# Interface replacements in an antibody Fv against an anti-sigma factor antagonist

A lysine in a short loop between helical stretches marks this site on the anti-sigma factor antagonist from Desulfovibrionaceae. The binder is an antibody Fv, with its heavy chain (HC) and light chain (LC) each numbered sequentially.

Target: MILSHERVGDFVILRVGESRVDATNSSELQEHVSSLVSKGGRSFVLDLSAVLFMDSCGLAGLIPITNCMPKDGRLLIAGLHPKVEQIFKLTKLNTIFNIYPSVGEALKS

Starting design: VH: QITLKESGPTLVKPTQTLTLTCTFSGFSLSKYYIFVSWIRQPPGKALEWLASIDARDDKAYNPSLKSRLTVTKDTSKNQVVLTMTNMDPVDTATYYCARVYHLSADYWGQGTLVTVSS VL: DIQMTQSPSSLSTSVGDRVTITCRASQDIDFLLAWYQQKPGKAPKLLIYDAYNLHSGVASRFSGSGSGTDFTFTISSLQPEDVATYFCQQALAYPKTFGQGTKLEIK

In silico complex, binder last:
Amino acid sequence: MILSHERVGDFVILRVGESRVDATNSSELQEHVSSLVSKGGRSFVLDLSAVLFMDSCGLAGLIPITNCMPKDGRLLIAGLHPKVEQIFKLTKLNTIFNIYPSVGEALKS
Amino acid sequence: QITLKESGPTLVKPTQTLTLTCTFSGFSLSKYYIFVSWIRQPPGKALEWLASIDARDDKAYNPSLKSRLTVTKDTSKNQVVLTMTNMDPVDTATYYCARVYHLSADYWGQGTLVTVSS
Amino acid sequence: DIQMTQSPSSLSTSVGDRVTITCRASQDIDFLLAWYQQKPGKAPKLLIYDAYNLHSGVASRFSGSGSGTDFTFTISSLQPEDVATYFCQQALAYPKTFGQGTKLEIK
Repeated sequence: MILSHERVGDFVILRVGESRVDATNSSELQEHVSSLVSKGGRSFVLDLSAVLFMDSCGLAGLIPITNCMPKDGRLLIAGLHPKVEQIFKLTKLNTIFNIYPSVGEALKS
Repeated sequence: QITLKESGPTLVKPTQTLTLTCTFSGFSLSKYYIFVSWIRQPPGKALEWLASIDARDDKAYNPSLKSRLTVTKDTSKNQVVLTMTNMDPVDTATYYCARVYHLSADYWGQGTLVTVSS
Repeated sequence: DIQMTQSPSSLSTSVGDRVTITCRASQDIDFLLAWYQQKPGKAPKLLIYDAYNLHSGVASRFSGSGSGTDFTFTISSLQPEDVATYFCQQALAYPKTFGQGTKLEIK
């Protein structure tokens, strides 16, 4: 999975460079967040703006990421394509995650 | 291991109200992305979705039956209850409760046959 | 309501044969389709979700494909324990509707 990250204030922005997230690659996100937490990351913005497709298995792979978070840390989701956002709402995974239209909006939270 | 079981009357007279209880184990209705649904199957016919409920008490009903259906839950007992009013012989069916995850019913109860006759 | 039409309604074939069942949705449902197996007197069992994802513990001879309105369910080599009725279900919109079923028998 193509991933990049940068620190902006108290947030680590994790950018997913894949157009598709499904069962074949979704577990890698937890591994990367876990590594960044061990290096002092506490609050995260997961930038999904390049992702054009997620199936329900790909979305469910995001749930374990919440278990990696420090007690006082936050995980924010940003930049969902409309079709991907529809699947979040249908599965009600939007109730687990704080979702923003962009990274910029997420950082103002 | 996830299990669900339907319980309630197997014979109901026309115009009476049916009450069915789904008792489940191996999961809790504490996550909003997990639902419990009621689905029925008349003998030899297709499955028909009736109602769903999640941890936030968000409910959905089949529009063709909405005036007759109520779904409720008791989280402390791991139970979901379906009430269906004004039963008719055409409502004779096997009634299932199921867990919904990944938008699909991944675990089903064994079902209970409810016969509606005089 | 989204109508789900399966074909064929019944199928009789031999052990080891490839089985194909189709499901058509009355409108675009993207990949949001599940396949269930139901044996006589038993509850349905989920085989496939999201049109192509195999449910945990399901044998690899089962597969699904398609998107939009046209979907295919395949058993690569029919086994005796696969005698059942198979149903598709759309997961896009309420009410969640099922196909009428395909009864699979062995000759």

All structures and outcomes here come from prediction, and none from experiment. Each round makes one replacement in the reference, the best design so far.

## Round 1: LC Y52T

The change is LC Y52T, and the predicted hold on the target is far looser. LC Tyr52, in CDR-L2, hydrogen-bonds to target Arg20 and Asp55 and rests against the latter. Threonine probably cannot reach that far, though the variant has no reliable pose to confirm this.

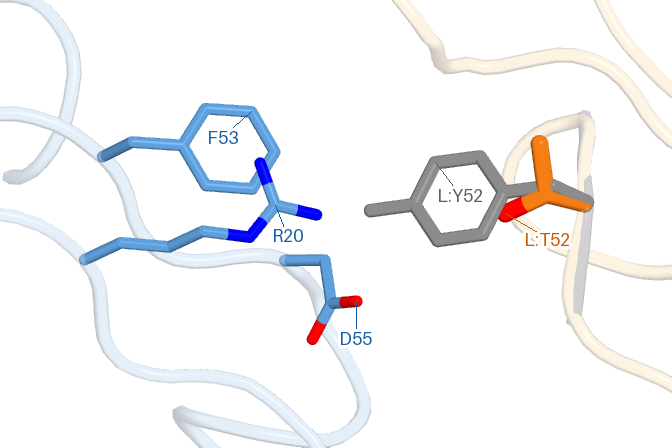
LC Y52T overlaid on the reference pose, with the old side chain gray, the new one orange, and target Arg20, Phe53 and Asp55 blue. In every panel, a dashed line is a polar contact in that particular model; the text goes by what most predictions agree on, which may be fewer bonds.

## Round 2: LC D50T

Versus the reference, LC D50T is predicted to bind far worse. LC Asp50, also in CDR-L2, sits against target Ser56 and hydrogen-bonds to its backbone and side chain. Threonine removes a like charge near target Asp55, yet the binder's placement becomes uncertain. The carboxylate's bonds seem to outweigh any repulsion.

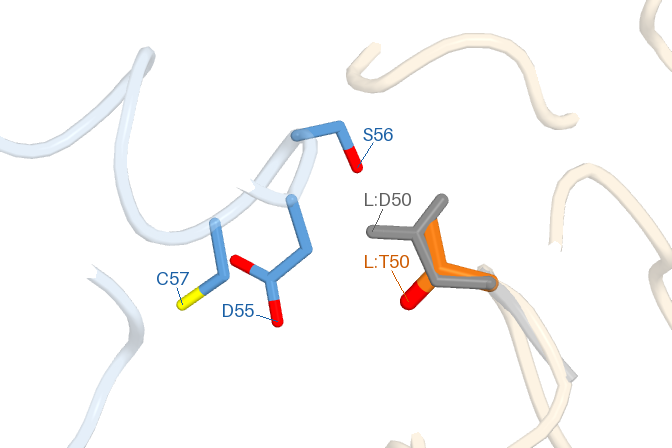
LC D50T overlaid on the reference pose beside target Asp55, Ser56 and Cys57.

## Round 3: LC L32M

With LC L32M, the computed affinity for the target falls. LC Leu32, in CDR-L1, lies against target Ile87. Methionine keeps that contact and also reaches target Leu90, so the contacts do not explain the loss. Ordering a more flexible side chain may cost more than the extra packing returns.

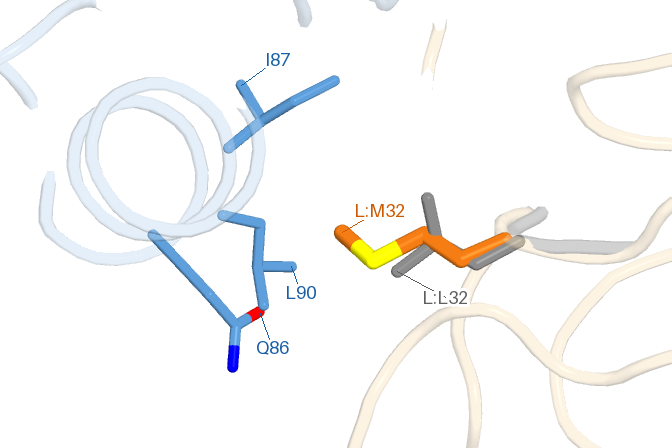
LC L32M with target Gln86, Ile87 and Leu90.

## Round 4: LC N53S

The replacement LC N53S loosens the modelled hold. LC Asn53, in CDR-L2, hydrogen-bonds to target Asp55. Serine is polar too but may be too short to make that bond, and its pose is too uncertain to tell. The starting design remains the reference.

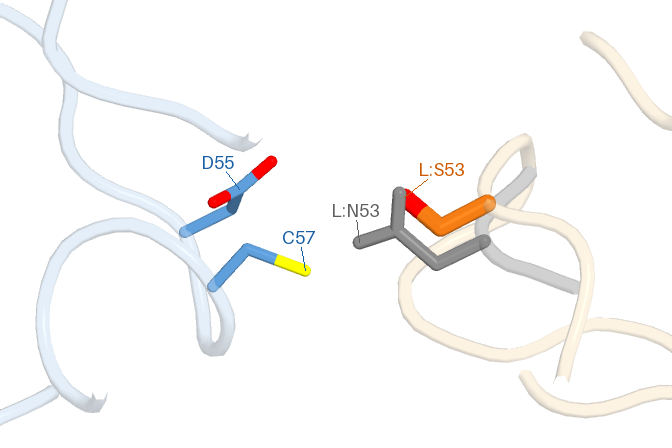
LC N53S near target Asp55 and Cys57.

## Round 5: HC R56L

Compared with the reference, HC R56L is expected to bind better. HC Arg56, in CDR-H2, only grazes target Thr95, and leucine makes no consistent contact, so direct interactions do not account for the gain. One possibility is that removing a positive charge helps the nearby HC Asp54 and Asp58 engage target Lys92. The replacement is carried forward.

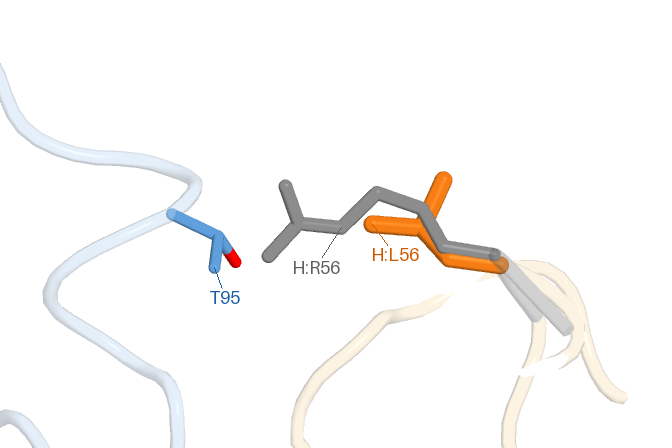
HC R56L with target Thr95.

## Round 6: LC D50N

With LC D50N, predicted affinity falls steeply. Asparagine has nearly the shape of the aspartate that bonds to target Ser56, yet no dependable binding geometry emerges. A neutral amide is a weaker hydrogen-bond acceptor than a carboxylate, which suggests that shape alone is insufficient here.

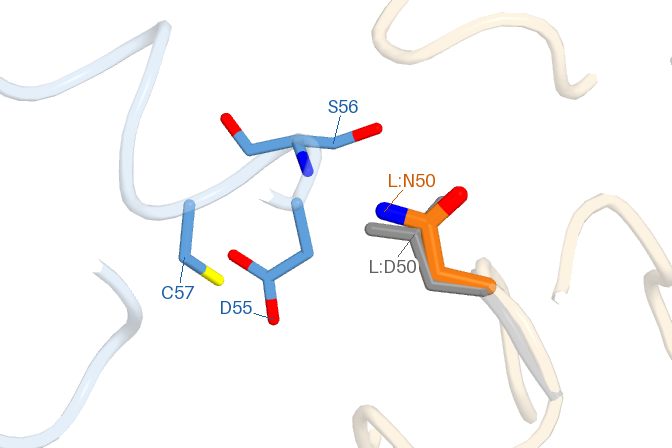
LC D50N superposed on the reference pose, with target Asp55, Ser56 and Cys57.

## Round 7: HC Y32V

The change is HC Y32V, and the computed hold is tighter. In the current reference, HC Tyr32 of CDR-H1 leans on target Ile96. Valine meets target Lys92 instead, the residue already held by two salt bridges from CDR-H2. A compact nonpolar group plausibly suits the hydrocarbon stem of that lysine. The reference becomes HC Y32V+R56L.

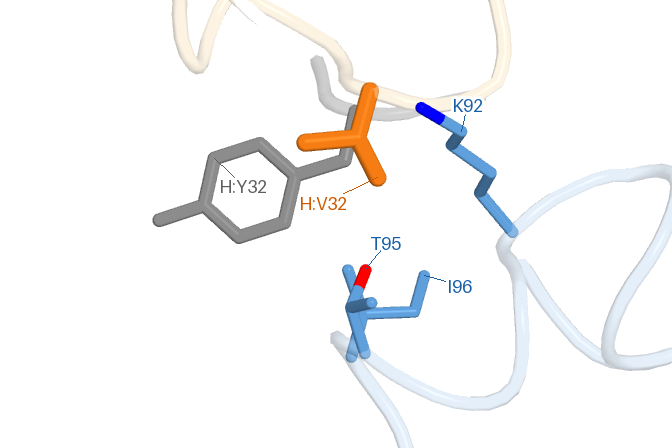
HC Y32V with target Lys92, Thr95 and Ile96.

## Round 8: LC D50E

Against the reference, LC D50E is predicted to bind worse. Glutamate keeps both hydrogen bonds to target Ser56 and remains near the like charge of target Asp55. Elsewhere, HC His102 gains a hydrogen bond to target Ser56 and contact with target Cys57, while LC Tyr52 loses its packing against target Asp55. The carboxylate appears to preserve the binding mode, but the extra methylene may unsettle CDR-L2.

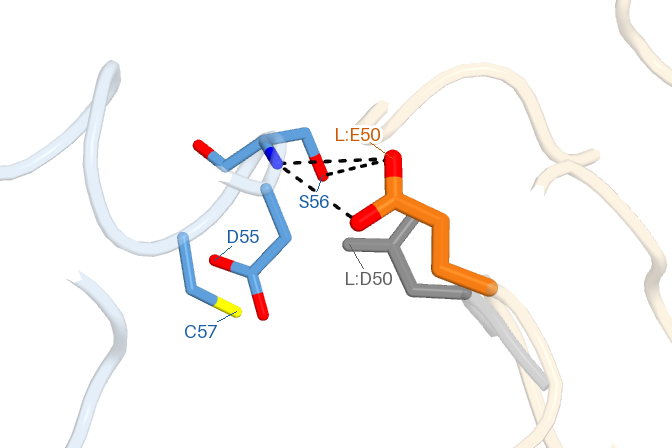
LC D50E beside target Asp55, Ser56 and Cys57.

## Round 9: LC N53S

With LC N53S, now on the HC Y32V+R56L background, modelled affinity falls again. This time the pose can be read: serine loses the asparagine's hydrogen bond to target Asp55 and finds no lasting substitute. LC Tyr52 also stops resting on that aspartate, suggesting that the two neighbours support each other.

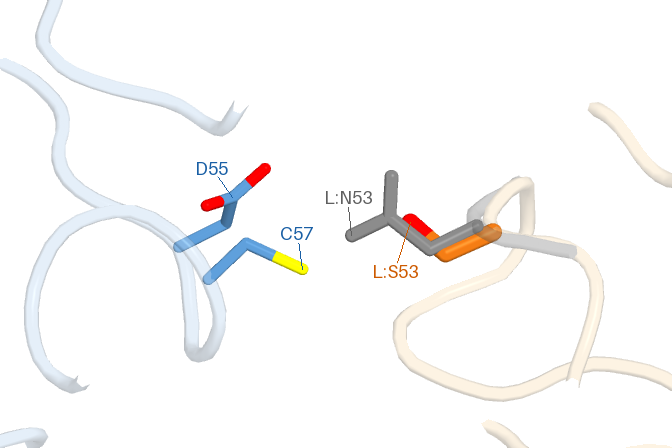
LC N53S with target Asp55 and Cys57.

## Round 10: LC Y52T

The replacement LC Y52T, repeated on this reference, leaves the predicted hold much looser. Threonine has no persistent target contact, so the tyrosine's bonds to target Arg20 and Asp55 are gone. HC His102 gains a hydrogen bond to the backbone of target Ser56, and LC Asp30 forms a salt bridge with target Lys83, but these apparently fall well short of compensating.

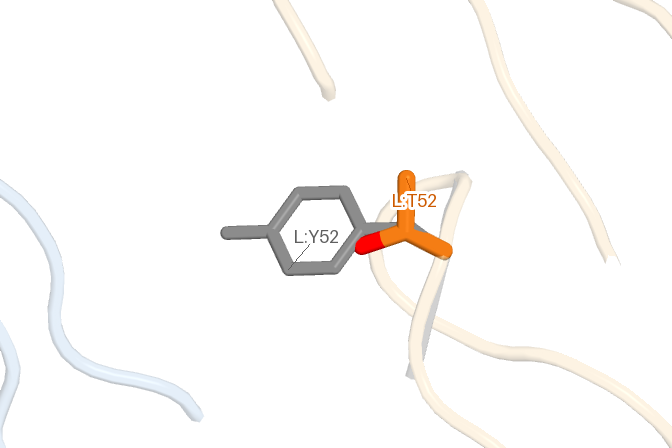
LC Y52T with the earlier binder overlaid on the new pose and no target residue near enough to draw.

## Round 11: HC L103Y

Versus the reference, HC L103Y is expected to bind far worse. HC Leu103, in CDR-H3, nestles against target Leu90 and Thr91. A long, rigid ring with a polar tip may not fit this helical surface, although the variant yields no trustworthy pose in which to check.

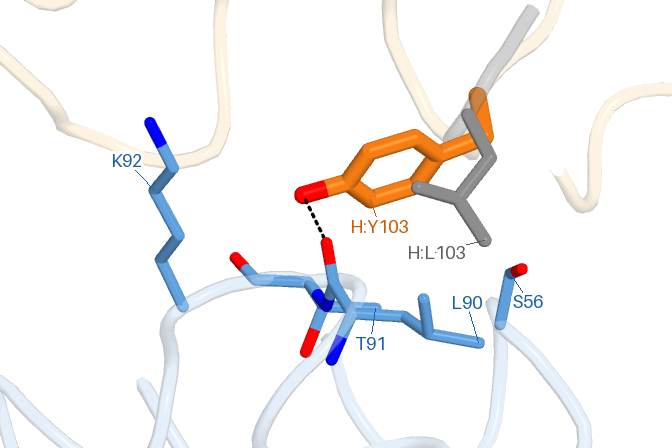
HC L103Y with target Ser56, Leu90, Thr91 and Lys92.

## Round 12: LC Y52W

With LC Y52W, computed affinity drops. Tryptophan gives up the tyrosine's bonds to target Arg20 and Asp55 and lies against target Phe53, while LC Tyr49 gains contact with target Ser56. The loss is milder than with threonine. An aromatic ring therefore seems to supply part of what this position needs, with the tyrosine hydroxyl probably adding more.

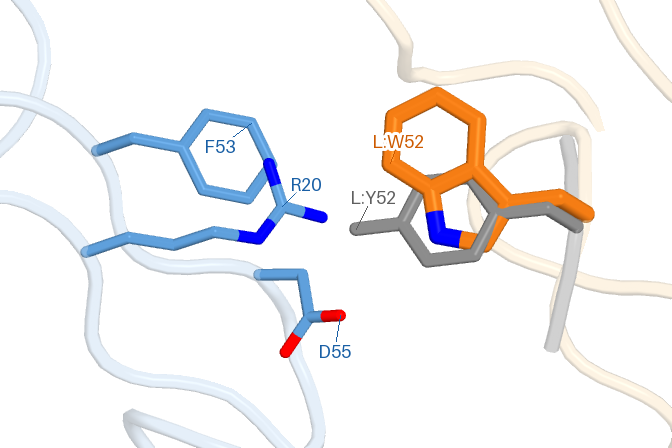
LC Y52W near target Arg20, Phe53 and Asp55.

## Round 13: LC D50H

The change is LC D50H, and the modelled hold is far looser. The carboxylate that bonds to target Ser56 gives way to a bulkier, mostly neutral ring, and the complex has no well-defined arrangement. Of the replacements at this position, only glutamate retains a clear pose, which points to a need for an acidic group.

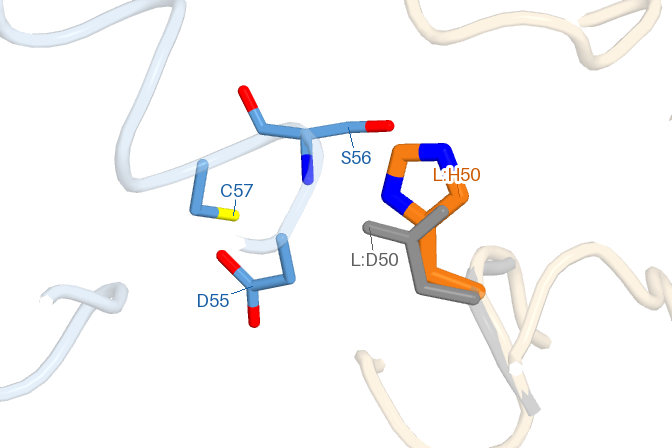
LC D50H laid over the reference pose, with target Asp55, Ser56 and Cys57.

## Round 14: HC L103S

Relative to the reference, HC L103S is predicted to bind much worse. Serine offers little nonpolar surface to cover target Leu90 and Thr91 as leucine does, and the binder cannot be placed with confidence. Taken with tyrosine, this suggests a spot suited to a medium-sized aliphatic side chain. The reference is still HC Y32V+R56L.

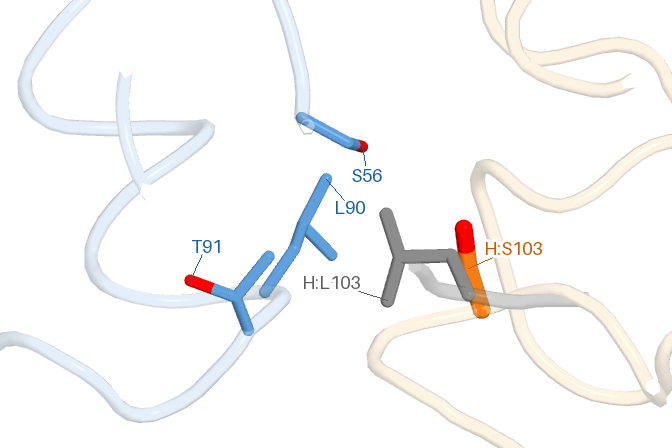
LC and HC residues aside from the edit are context for HC L103S, overlaid on the reference pose with target Ser56, Leu90 and Thr91.

## Round 15: HC H102L

With HC H102L, predicted affinity rises sharply. In the reference, HC His102 of CDR-H3 rests only on target Ser56. Leucine keeps that contact and adds target Ala60, Thr91 and Leu93, a largely nonpolar patch that likely suits a branched hydrocarbon better than a polar imidazole. LC Tyr49 also gains contact with target Ser56, while HC Phe35 loses contact with target Lys92. The replacement joins the reference.

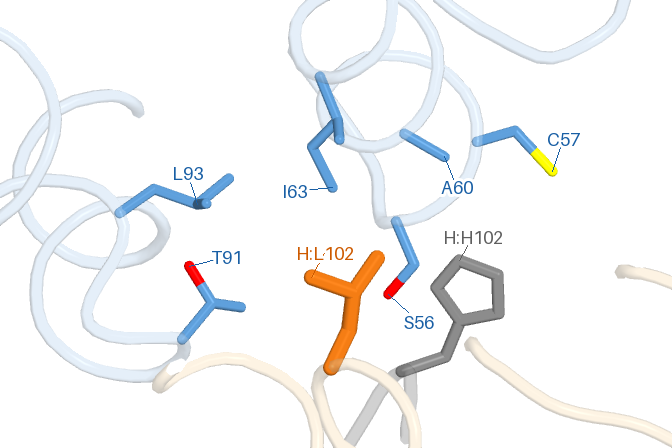
HC H102L among target Ser56, Cys57, Ala60, Ile63, Thr91 and Leu93.

## Round 16: HC D54E

The replacement HC D54E leaves the computed hold about the same. HC Asp54, in CDR-H2, forms a salt bridge with target Lys92, and glutamate does likewise. The flexible lysine can probably accommodate the added length more easily than the target backbone facing LC Asp50 can. The reference keeps aspartate.

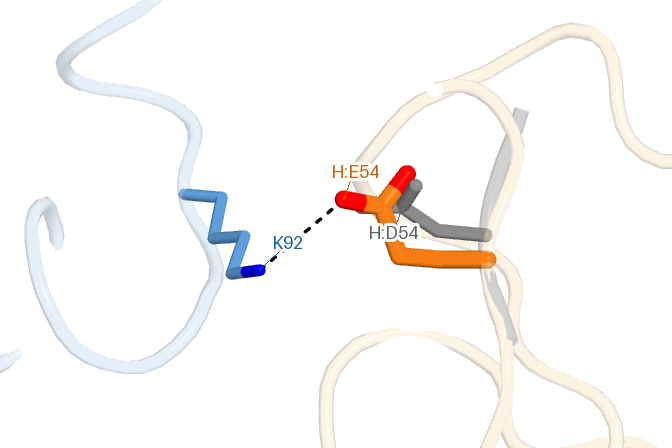
HC D54E beside target Lys92.

## The design with HC Y32V+R56L+H102L

The best design overall carries HC Y32V+R56L+H102L and an unchanged LC. It is predicted to bind far better than the start, with a confidently modelled interface.

Final design: VH: QITLKESGPTLVKPTQTLTLTCTFSGFSLSKVYIFVSWIRQPPGKALEWLASIDALDDKAYNPSLKSRLTVTKDTSKNQVVLTMTNMDPVDTATYYCARVYLLSADYWGQGTLVTVSS VL: DIQMTQSPSSLSTSVGDRVTITCRASQDIDFLLAWYQQKPGKAPKLLIYDAYNLHSGVASRFSGSGSGTDFTFTISSLQPEDVATYFCQQALAYPKTFGQGTKLEIK

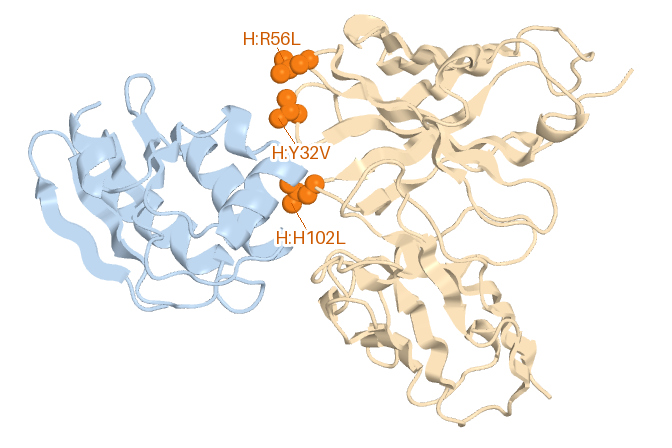
The whole final complex, with the target pale blue, the binder pale orange and the side chains that differ from the start as orange spheres.

## What this target wants from a binder

Around target Arg20, Asp55 and Ser56, the predictions favor precise polar contacts from CDR-L2: a short carboxylate at LC Asp50, a hydroxyl-bearing ring at LC Tyr52 and an amide at LC Asn53. They disfavor neutralizing or lengthening the acid, shortening either neighbour, or exchanging the tyrosine for tryptophan.

On the helical surface, they favor medium-sized aliphatic groups. HC Leu102 and Leu103 together cover target Ala60, Leu90, Thr91 and Leu93, and LC Leu32 meets target Ile87. The substitutes to avoid are histidine at HC 102, serine or tyrosine at HC 103, and methionine at LC 32. HC Tyr33, LC Phe31 and LC Tyr49 add aromatic packing, though no round varies them.

At target Lys92, the favored design has salt bridges from HC Asp54 and Asp58, with glutamate tolerated at HC 54. Beside them, the predictions prefer compact valine to tyrosine at HC 32, and neutral leucine to arginine at HC 56.